Scientist: The target is a Rickettsia tetratricopeptide repeat family protein: MNNEEKFAYAAYLGRIGWYYRTWSDPKKAIEYDTKAKQVFDEVKGYDSIKCNVVFGSAISNIQLGNLEEAEKNIQMMEDMFNQNLVDQTDIATIYYAKAKLFNI

The starting antibody Fv, numbered sequentially along each chain, is: VH: EVKLLESGGGLVKPGGSLKLSCTASGIDLKKDKISWVRQIPEKRLEWVASIRGGDYSQYPDSVAGRFTISRDNVRNILYLQMSSLRSEDTALYYCARLNSDGYWGQGTLVTVSS VL: DIVMTQAAFSNPVTLGTSASISCRSTKSLLFFGPNTYLYWYLQKPGQSPQLLIYQLSYRASGVPNRFSSSGSGTDFTLRISRVEAEDVGVYYCAQSYQSHRTFGGGTKLEIK

Modelled complex:
Amino acid sequence: MNNEEKFAYAAYLGRIGWYYRTWSDPKKAIEYDTKAKQVFDEVKGYDSIKCNVVFGSAISNIQLGNLEEAEKNIQMMEDMFNQNLVDQTDIATIYYAKAKLFNI
Amino acid sequence: EVKLLESGGGLVKPGGSLKLSCTASGIDLKKDKISWVRQIPEKRLEWVASIRGGDYSQYPDSVAGRFTISRDNVRNILYLQMSSLRSEDTALYYCARLNSDGYWGQGTLVTVSS
Amino acid sequence: DIVMTQAAFSNPVTLGTSASISCRSTKSLLFFGPNTYLYWYLQKPGQSPQLLIYQLSYRASGVPNRFSSSGSGTDFTLRISRVEAEDVGVYYCAQSYQSHRTFGGGTKLEIK
Repeated sequence: MNNEEKFAYAAYLGRIGWYYRTWSDPKKAIEYDTKAKQVFDEVKGYDSIKCNVVFGSAISNIQLGNLEEAEKNIQMMEDMFNQNLVDQTDIATIYYAKAKLFNI
Repeated sequence: EVKLLESGGGLVKPGGSLKLSCTASGIDLKKDKISWVRQIPEKRLEWVASIRGGDYSQYPDSVAGRFTISRDNVRNILYLQMSSLRSEDTALYYCARLNSDGYWGQGTLVTVSS
Repeated sequence: DIVMTQAAFSNPVTLGTSASISCRSTKSLLFFGPNTYLYWYLQKPGQSPQLLIYQLSYRASGVPNRFSSSGSGTDFTLRISRVEAEDVGVYYCAQSYQSHRTFGGGTKLEIK
């Protein structure tokens, strides 16, 4: 598979993760996020989309009480922002995730 | 304040080579993702190279194998080594940090002509 | 790559009136979540491009609120209310869905 085909598959998996998140099934959401991330490891570019999937994982892990894993996902988003791979709107989602984590 | 200044443009014959430089201040090239973007006169903007931490670099198919982005982290200088130049590579070449506030240099002109 | 399409010229406008500039992408710039991966740049005569709008609707620092942008996943409009002489230049849309930019051909804004 070329890079665009790998991205299309990873994005498909990421969208399924968000679908389950919308229907309040964080375990299934994380399952598909994990599959998406594994394919994304072989994908060049699409950093904002990768960041969106990581954000979803942070939120679902908070919902499940997996706070250490949620913190890992938040750190990944911060690293991407600090490397100028993603934009200001992605930093806003980091702060939203931190606020949810803090309120637990 | 971020400042980017390109240099090294000029006239070159098809098949020739040229190395562009971008002197950066206000950013740390070791950490930041930074790009070369070219502008074909009066029209099209085209991304042609990016580099980020760990010397990870990316190129579009149009220049892959012909262009190499690199950096000197001590002097904080970004380079674009261009080889096997073609007439369609004629453009104004910008050094740019595209995300966040979108800082661009003033550009350096490369003309590929017989 | 995602192709961005713009008309080369806008209709000339009278100072103080509104202008609209259209852009279309060959693929949706939406992903699930809050973001639409569309950018607008202005290149004034003799200058480098400058960022106006990021992620469809967010104004870059220092950009006045008379600039706004809206759209769907594939069809986008930049609106400039109360056009001023300093708004003259070429407006480029670009996508960041792929992380690298692909740019529209630019639309020149002209004053009557």

Where does it sit?

Colleague: VL covers target helix residues including R15, W18 and I49, while both chains meet the target loop from N84 to D87. All structures and outcomes here are computed predictions about the interface, not measurements.

Scientist: VL Y97 packs against target F7, Y46 and I49 and hydrogen-bonds to R15; VL S99 bonds to the target backbone at Y46 and D47. If I introduce Y97T and S99T, does binding go down?

Colleague: Yes, predicted binding drops sharply, and no reliable pose emerges. Losing the ring or crowding that backbone could each be responsible.

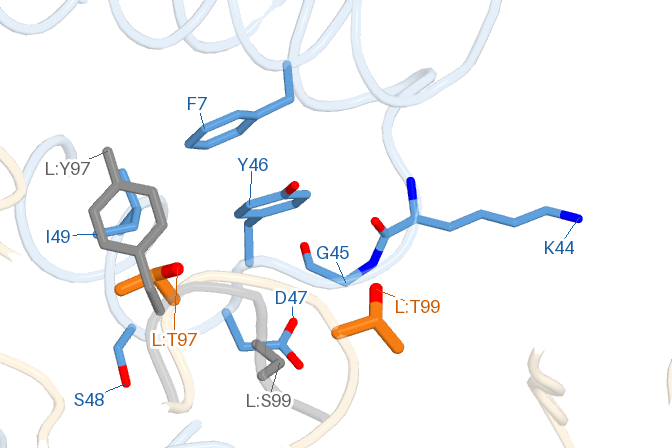
VL Y97T and S99T overlaid on the earlier pose near target F7, Y46 and I49, with old side chains gray, new ones orange and target residues blue. Each close-up shows one of several predicted models, with close polar atoms joined by dashes; a bond that most other predictions lack is treated as absent in the text.

Scientist: VH D32 grazes target N82 to N84, and VL Y37 rests on S48 and I49. Where does a D32P, Y37R variant stand against the running best?

Colleague: Far behind in the prediction, with no dependable placement. Proline may distort CDR-H1, or arginine may suit I49 poorly.

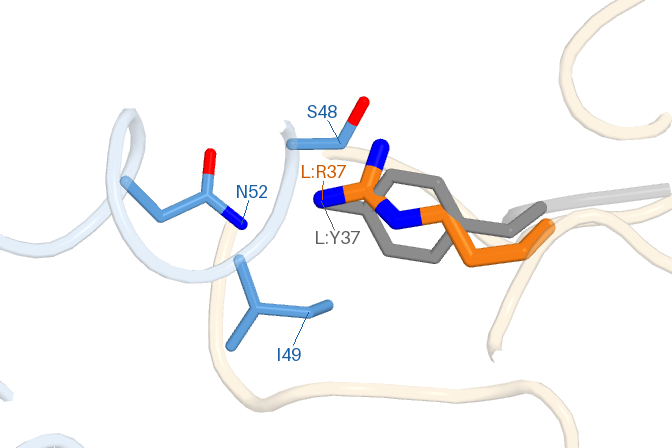
VL Y37R beside target S48, I49 and N52.

Scientist: VH R52 lies against target L85. Would R52E, with Y97F at that VL tyrosine, hurt the grip?

Colleague: No, predicted binding holds, and the running best stays. VH E52 keeps L85 but approaches the like-charged target D47. VL F97 keeps target F7 and I49 while losing Y46 and the R15 bond, suggesting the ring matters more than the hydroxyl.

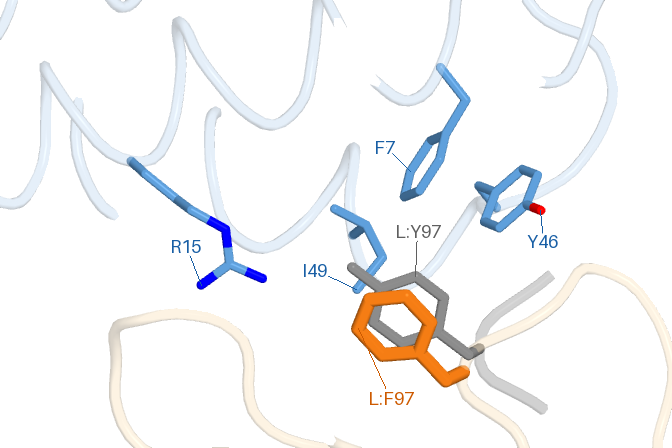
VL Y97F among target F7, R15, Y46 and I49.

Scientist: VL F31 nestles among target A11, G14, R15, I49, N52 and V53. Can I order F31L with VL Y97D without worrying about binding?

Colleague: No, binding is expected to fall steeply, and the pose becomes uncertain. Both replacements remove rings from a largely nonpolar patch, which probably leaves it poorly filled.

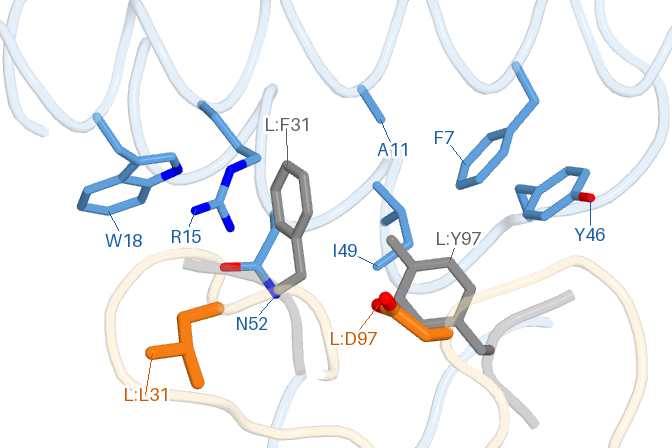
VL F31L and Y97D near target F7, A11, R15 and I49.

Scientist: VL Y39 hydrogen-bonds to target D87, and the framework residue VL Y54 leans on Q88 and T89. Would Y39R with Y54L tighten or loosen the grip?

Colleague: Loosen it greatly, the prediction says, leaving no trustworthy pose. Arginine could complement D87 in principle, so shape may matter more than charge here.

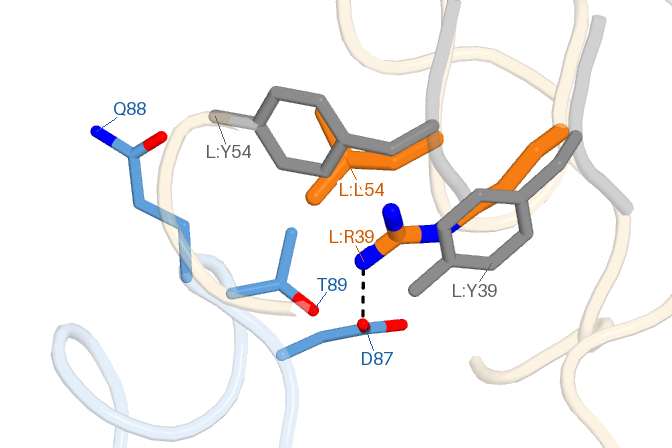
VL Y39R and Y54L beside target D87, Q88 and T89.

Scientist: VH G102 has no lasting target contact, and VL N35 brushes target T89 and D90. Do G102S and N35R cost us anything?

Colleague: No, predicted binding improves, and this becomes the running best. VL R35 forms a salt bridge with target D90, plausibly through its added reach and charge. VH S102 still makes no steady contact, though an indirect contribution remains possible.

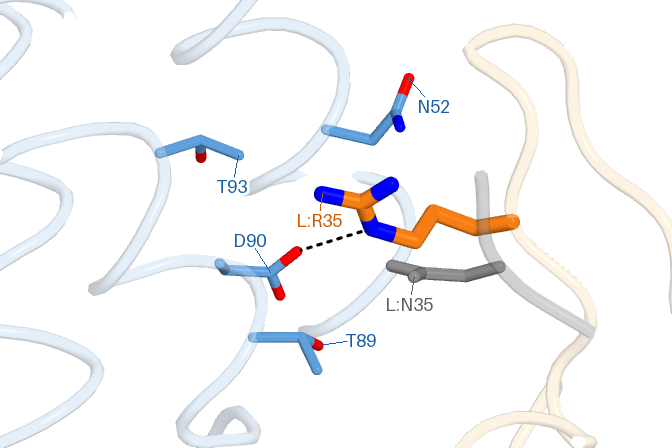
VL N35R near target T89, D90 and T93.

Scientist: VL L30 only skims target R15. If I introduce L30P and revert the noncontacting VH serine with S102G, does binding go down?

Colleague: Yes, predicted binding drops. VL F31 loses target R15, I49 and N52, while VL F32 picks up G14, I49 and N52. Proline may shift CDR-L1, but the reversion could also matter.

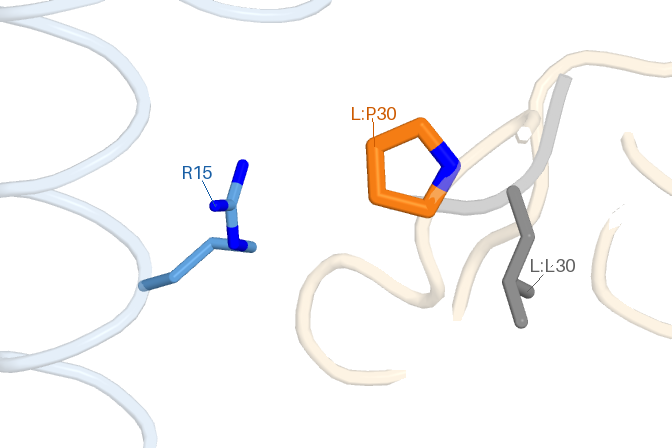
VL L30P next to target R15.

Scientist: VH D32 still grazes target N82 to N84, and VL F31 contacts A11, R15, I49 and N52. Where does a D32G, F31L variant stand?

Colleague: Far behind the running best, with no convincing predicted pose. Leucine may underfill that patch, although both F31L variants carry another replacement, and glycine could loosen CDR-H1.

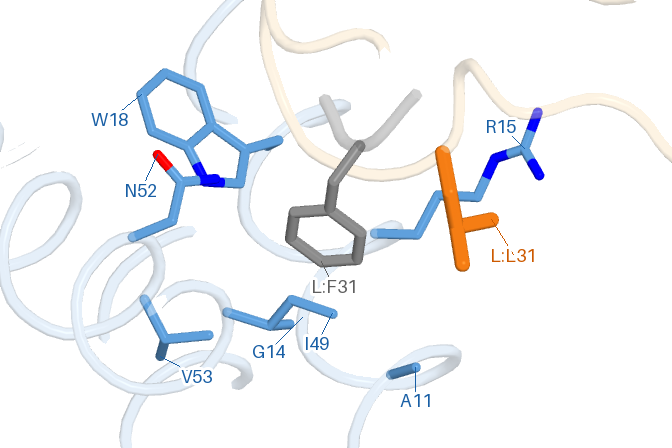
VL F31L among target A11, R15, I49 and N52.

Scientist: VH Y56 packs against target K44, and VH R97 now just brushes N84. Would Y56D with R97W hurt the grip?

Colleague: No, predicted binding is about level, so neither is kept. VH D56 hardly reaches target K44, while VH W97 settles against N84. Loss and gain may cancel.

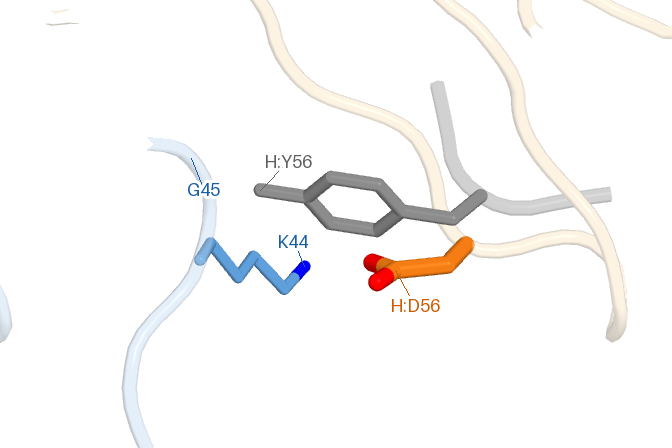
VH Y56D near target K44 and G45.

Scientist: Can I safely order VH Y56I, at that target K44 contact, with VL Y37V, at the contact with S48 and I49?

Colleague: No, expected binding falls heavily, without a credible pose. Since one variant tolerates losing VH Y56, I suspect valine is too short to stand in for VL Y37.

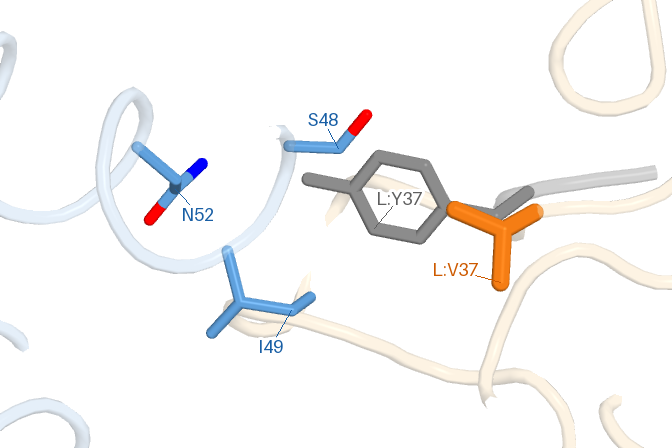
VL Y37V overlaid on the earlier pose near target S48, I49 and N52.

Scientist: VL S96 makes no steady contact, while VL S99 touches target G45 and bonds to the Y46 backbone. Would S96W with S99R tighten or loosen the grip?

Colleague: Loosen it drastically in the prediction, and no pose is dependable. CDR-L3 may lack room for so much bulk.

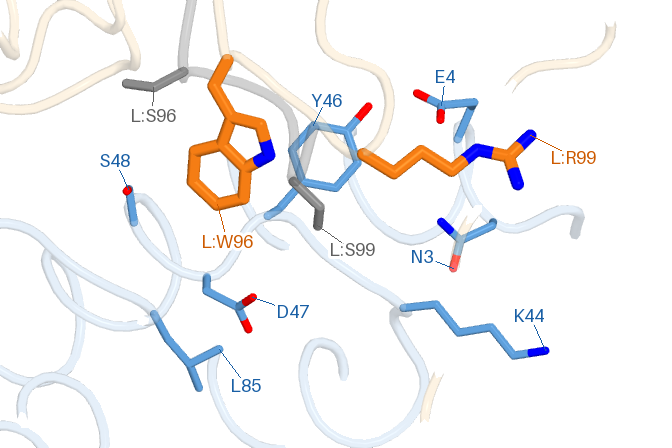
VL S96W and S99R overlaid on the earlier pose near target Y46, D47 and S48.

Scientist: VH K33 pairs its backbone with target Q83 and lies against L85; VH R97 brushes N84. Do K33I and R97I cost us anything?

Colleague: Yes, much predicted binding is lost, along with any clear pose. Branching near the backbone might disturb these loops, but the contacts don't settle it.

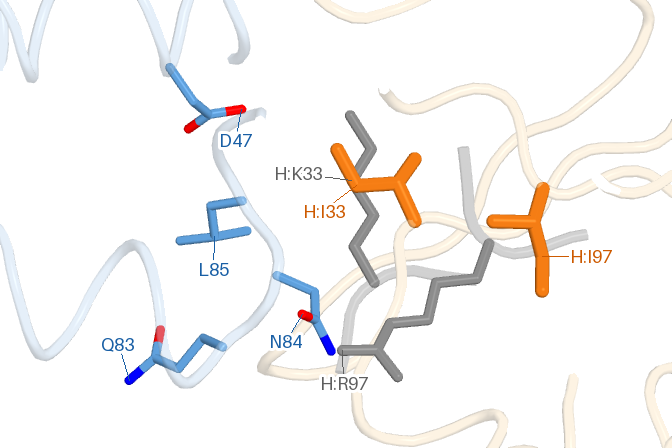
VH K33I and R97I near target Q83, N84 and L85.

Scientist: If I introduce VH R97N beside target N84, and VL S99N at the contact with G45 and Y46, does binding go down?

Colleague: Yes, predicted binding plunges, and the placement is unreliable. Asparagine can hydrogen-bond, so the old contacts offer no obvious explanation.

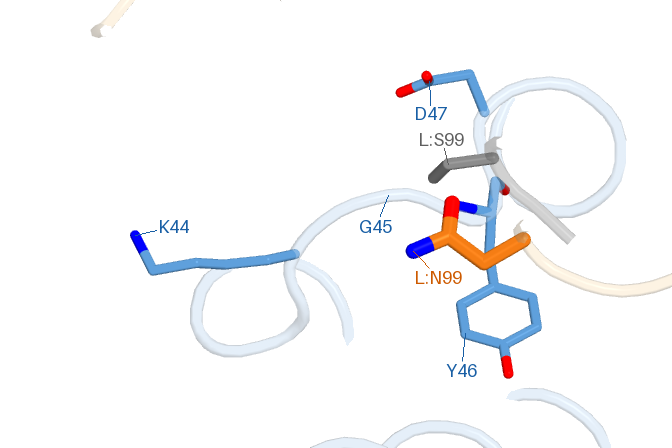
VL S99N near target G45, Y46 and D47.

Scientist: VH S57 has no regular target contact. Where does a variant pairing S57A with VL S99D, at that same target G45 and Y46 contact, stand?

Colleague: Far ahead in the prediction, making it the running best. VL D99 bonds to the target backbone at Y46, D47 and S48, and to the S48 side chain. A carboxylate suits the exposed amides at a helix start, which may outweigh repulsion from D47 and explain the contrast with threonine, arginine and asparagine. VL R35 also gains a bond to target T93. VH A57, still without steady contact, carries forward too.

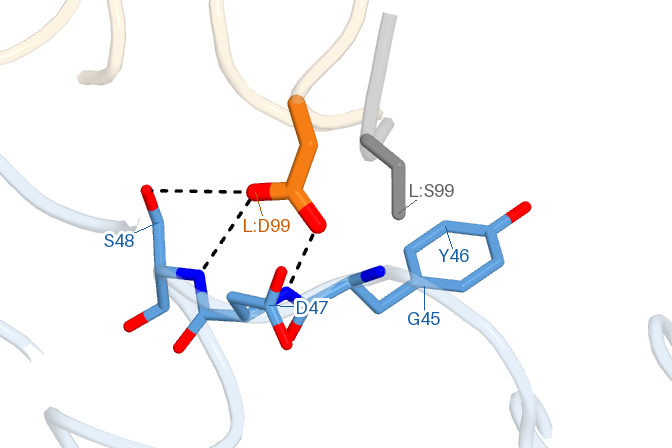
VL S99D beside target Y46, D47 and S48.

Scientist: VH Y56 still meets target K44, and VL S96 now grazes S48. Would Y56H with S96N hurt the grip?

Colleague: Yes, predicted binding weakens greatly. VH H56 scarcely touches target K44, VL N96 has no steady contact, and VL Y54 loses a bond to target Q88. Such small direct losses don't explain so large a fall.

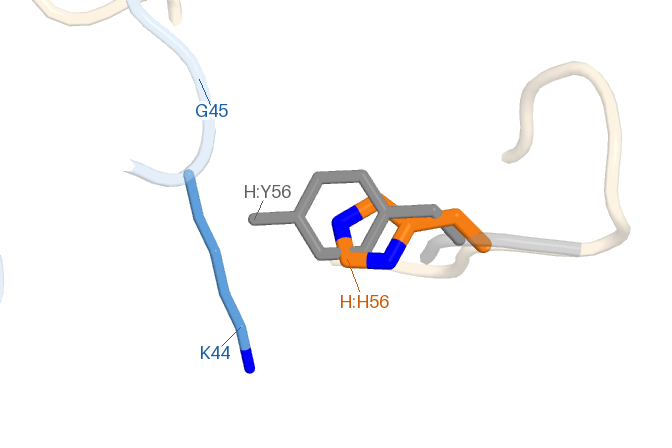
VH Y56H near target K44 and G45.

Scientist: VH D32 now packs against target N84. Can I order D32Q with VL D99S, at the contact with Y46 to S48, without worry?

Colleague: No, predicted binding drops. VH Q32 bonds to the target N82 backbone, but VH K33 loses its bond to N84. VL S99 bonds to target Y46 and D47 and misses S48. That fits a preference for aspartate, without isolating it.

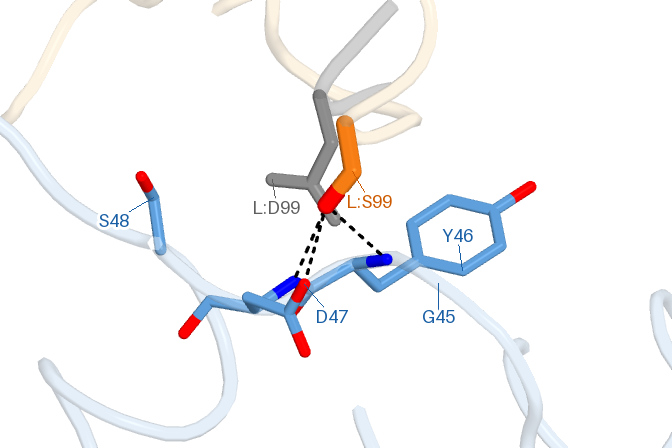
VL D99S near target Y46, D47 and S48.

Scientist: VL R35 touches target T89, pairs with D90 and bonds to T93. Would R35K, with VH D32E at the N84 contact, tighten or loosen the grip?

Colleague: Loosen it, by the prediction. VL K35 keeps the salt bridge but loses target T89 and T93, suggesting arginine's broader head offers more than charge. VH E32 still meets target N84, though VH K33 again loses its bond there, so either replacement could contribute.

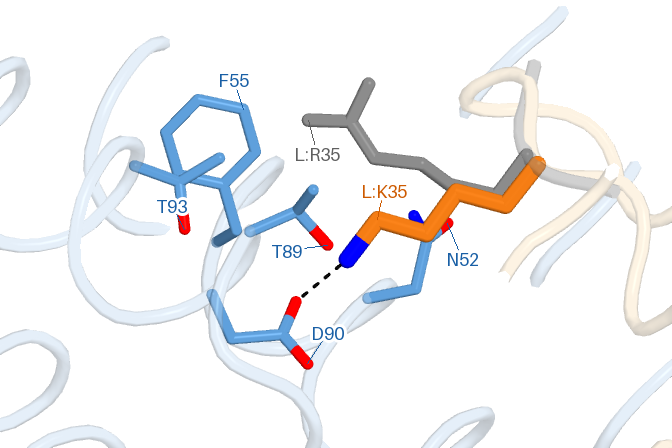
VL R35K near target T89, D90 and T93.

Scientist: Which design is best overall?

Colleague: The one carrying VH S57A and G102S with VL N35R and S99D, predicted to bind far better than the start, with a confidently modelled interface: VH: EVKLLESGGGLVKPGGSLKLSCTASGIDLKKDKISWVRQIPEKRLEWVASIRGGDYAQYPDSVAGRFTISRDNVRNILYLQMSSLRSEDTALYYCARLNSDSYWGQGTLVTVSS VL: DIVMTQAAFSNPVTLGTSASISCRSTKSLLFFGPRTYLYWYLQKPGQSPQLLIYQLSYRASGVPNRFSSSGSGTDFTLRISRVEAEDVGVYYCAQSYQDHRTFGGGTKLEIK

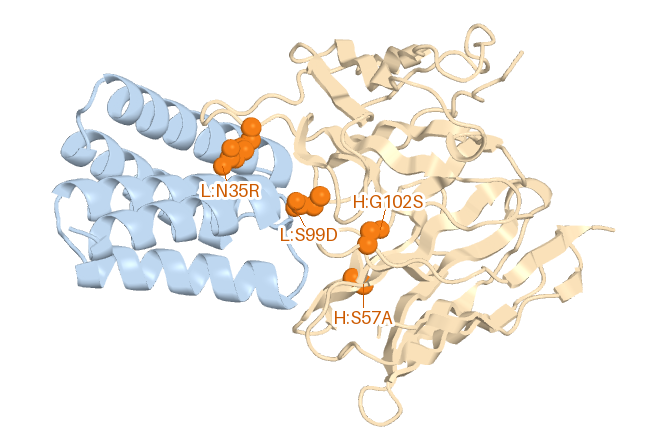
The whole final complex, target pale blue and binder pale orange, with side chains that differ from the start as orange spheres.

Scientist: What does this target want from a binder?

Colleague: The predictions favor aspartate at VL 99 for the target backbone from Y46 to S48, and arginine at VL 35 for D90 and T93. They favor keeping aromatic rings at VL 31, 37 and 97 around target I49, with phenylalanine apparently acceptable at 97, and tyrosines at VL 39 and 54 against D87 and Q88. VH D32, K33 and N99 hold the target loop around N84, while VH 52, 56 and 97 accept some replacements.

They argue against stripping those VL rings, putting proline in either CDR1, or enlarging VL S96. Because the replacements come in pairs, each single-position preference remains an inference.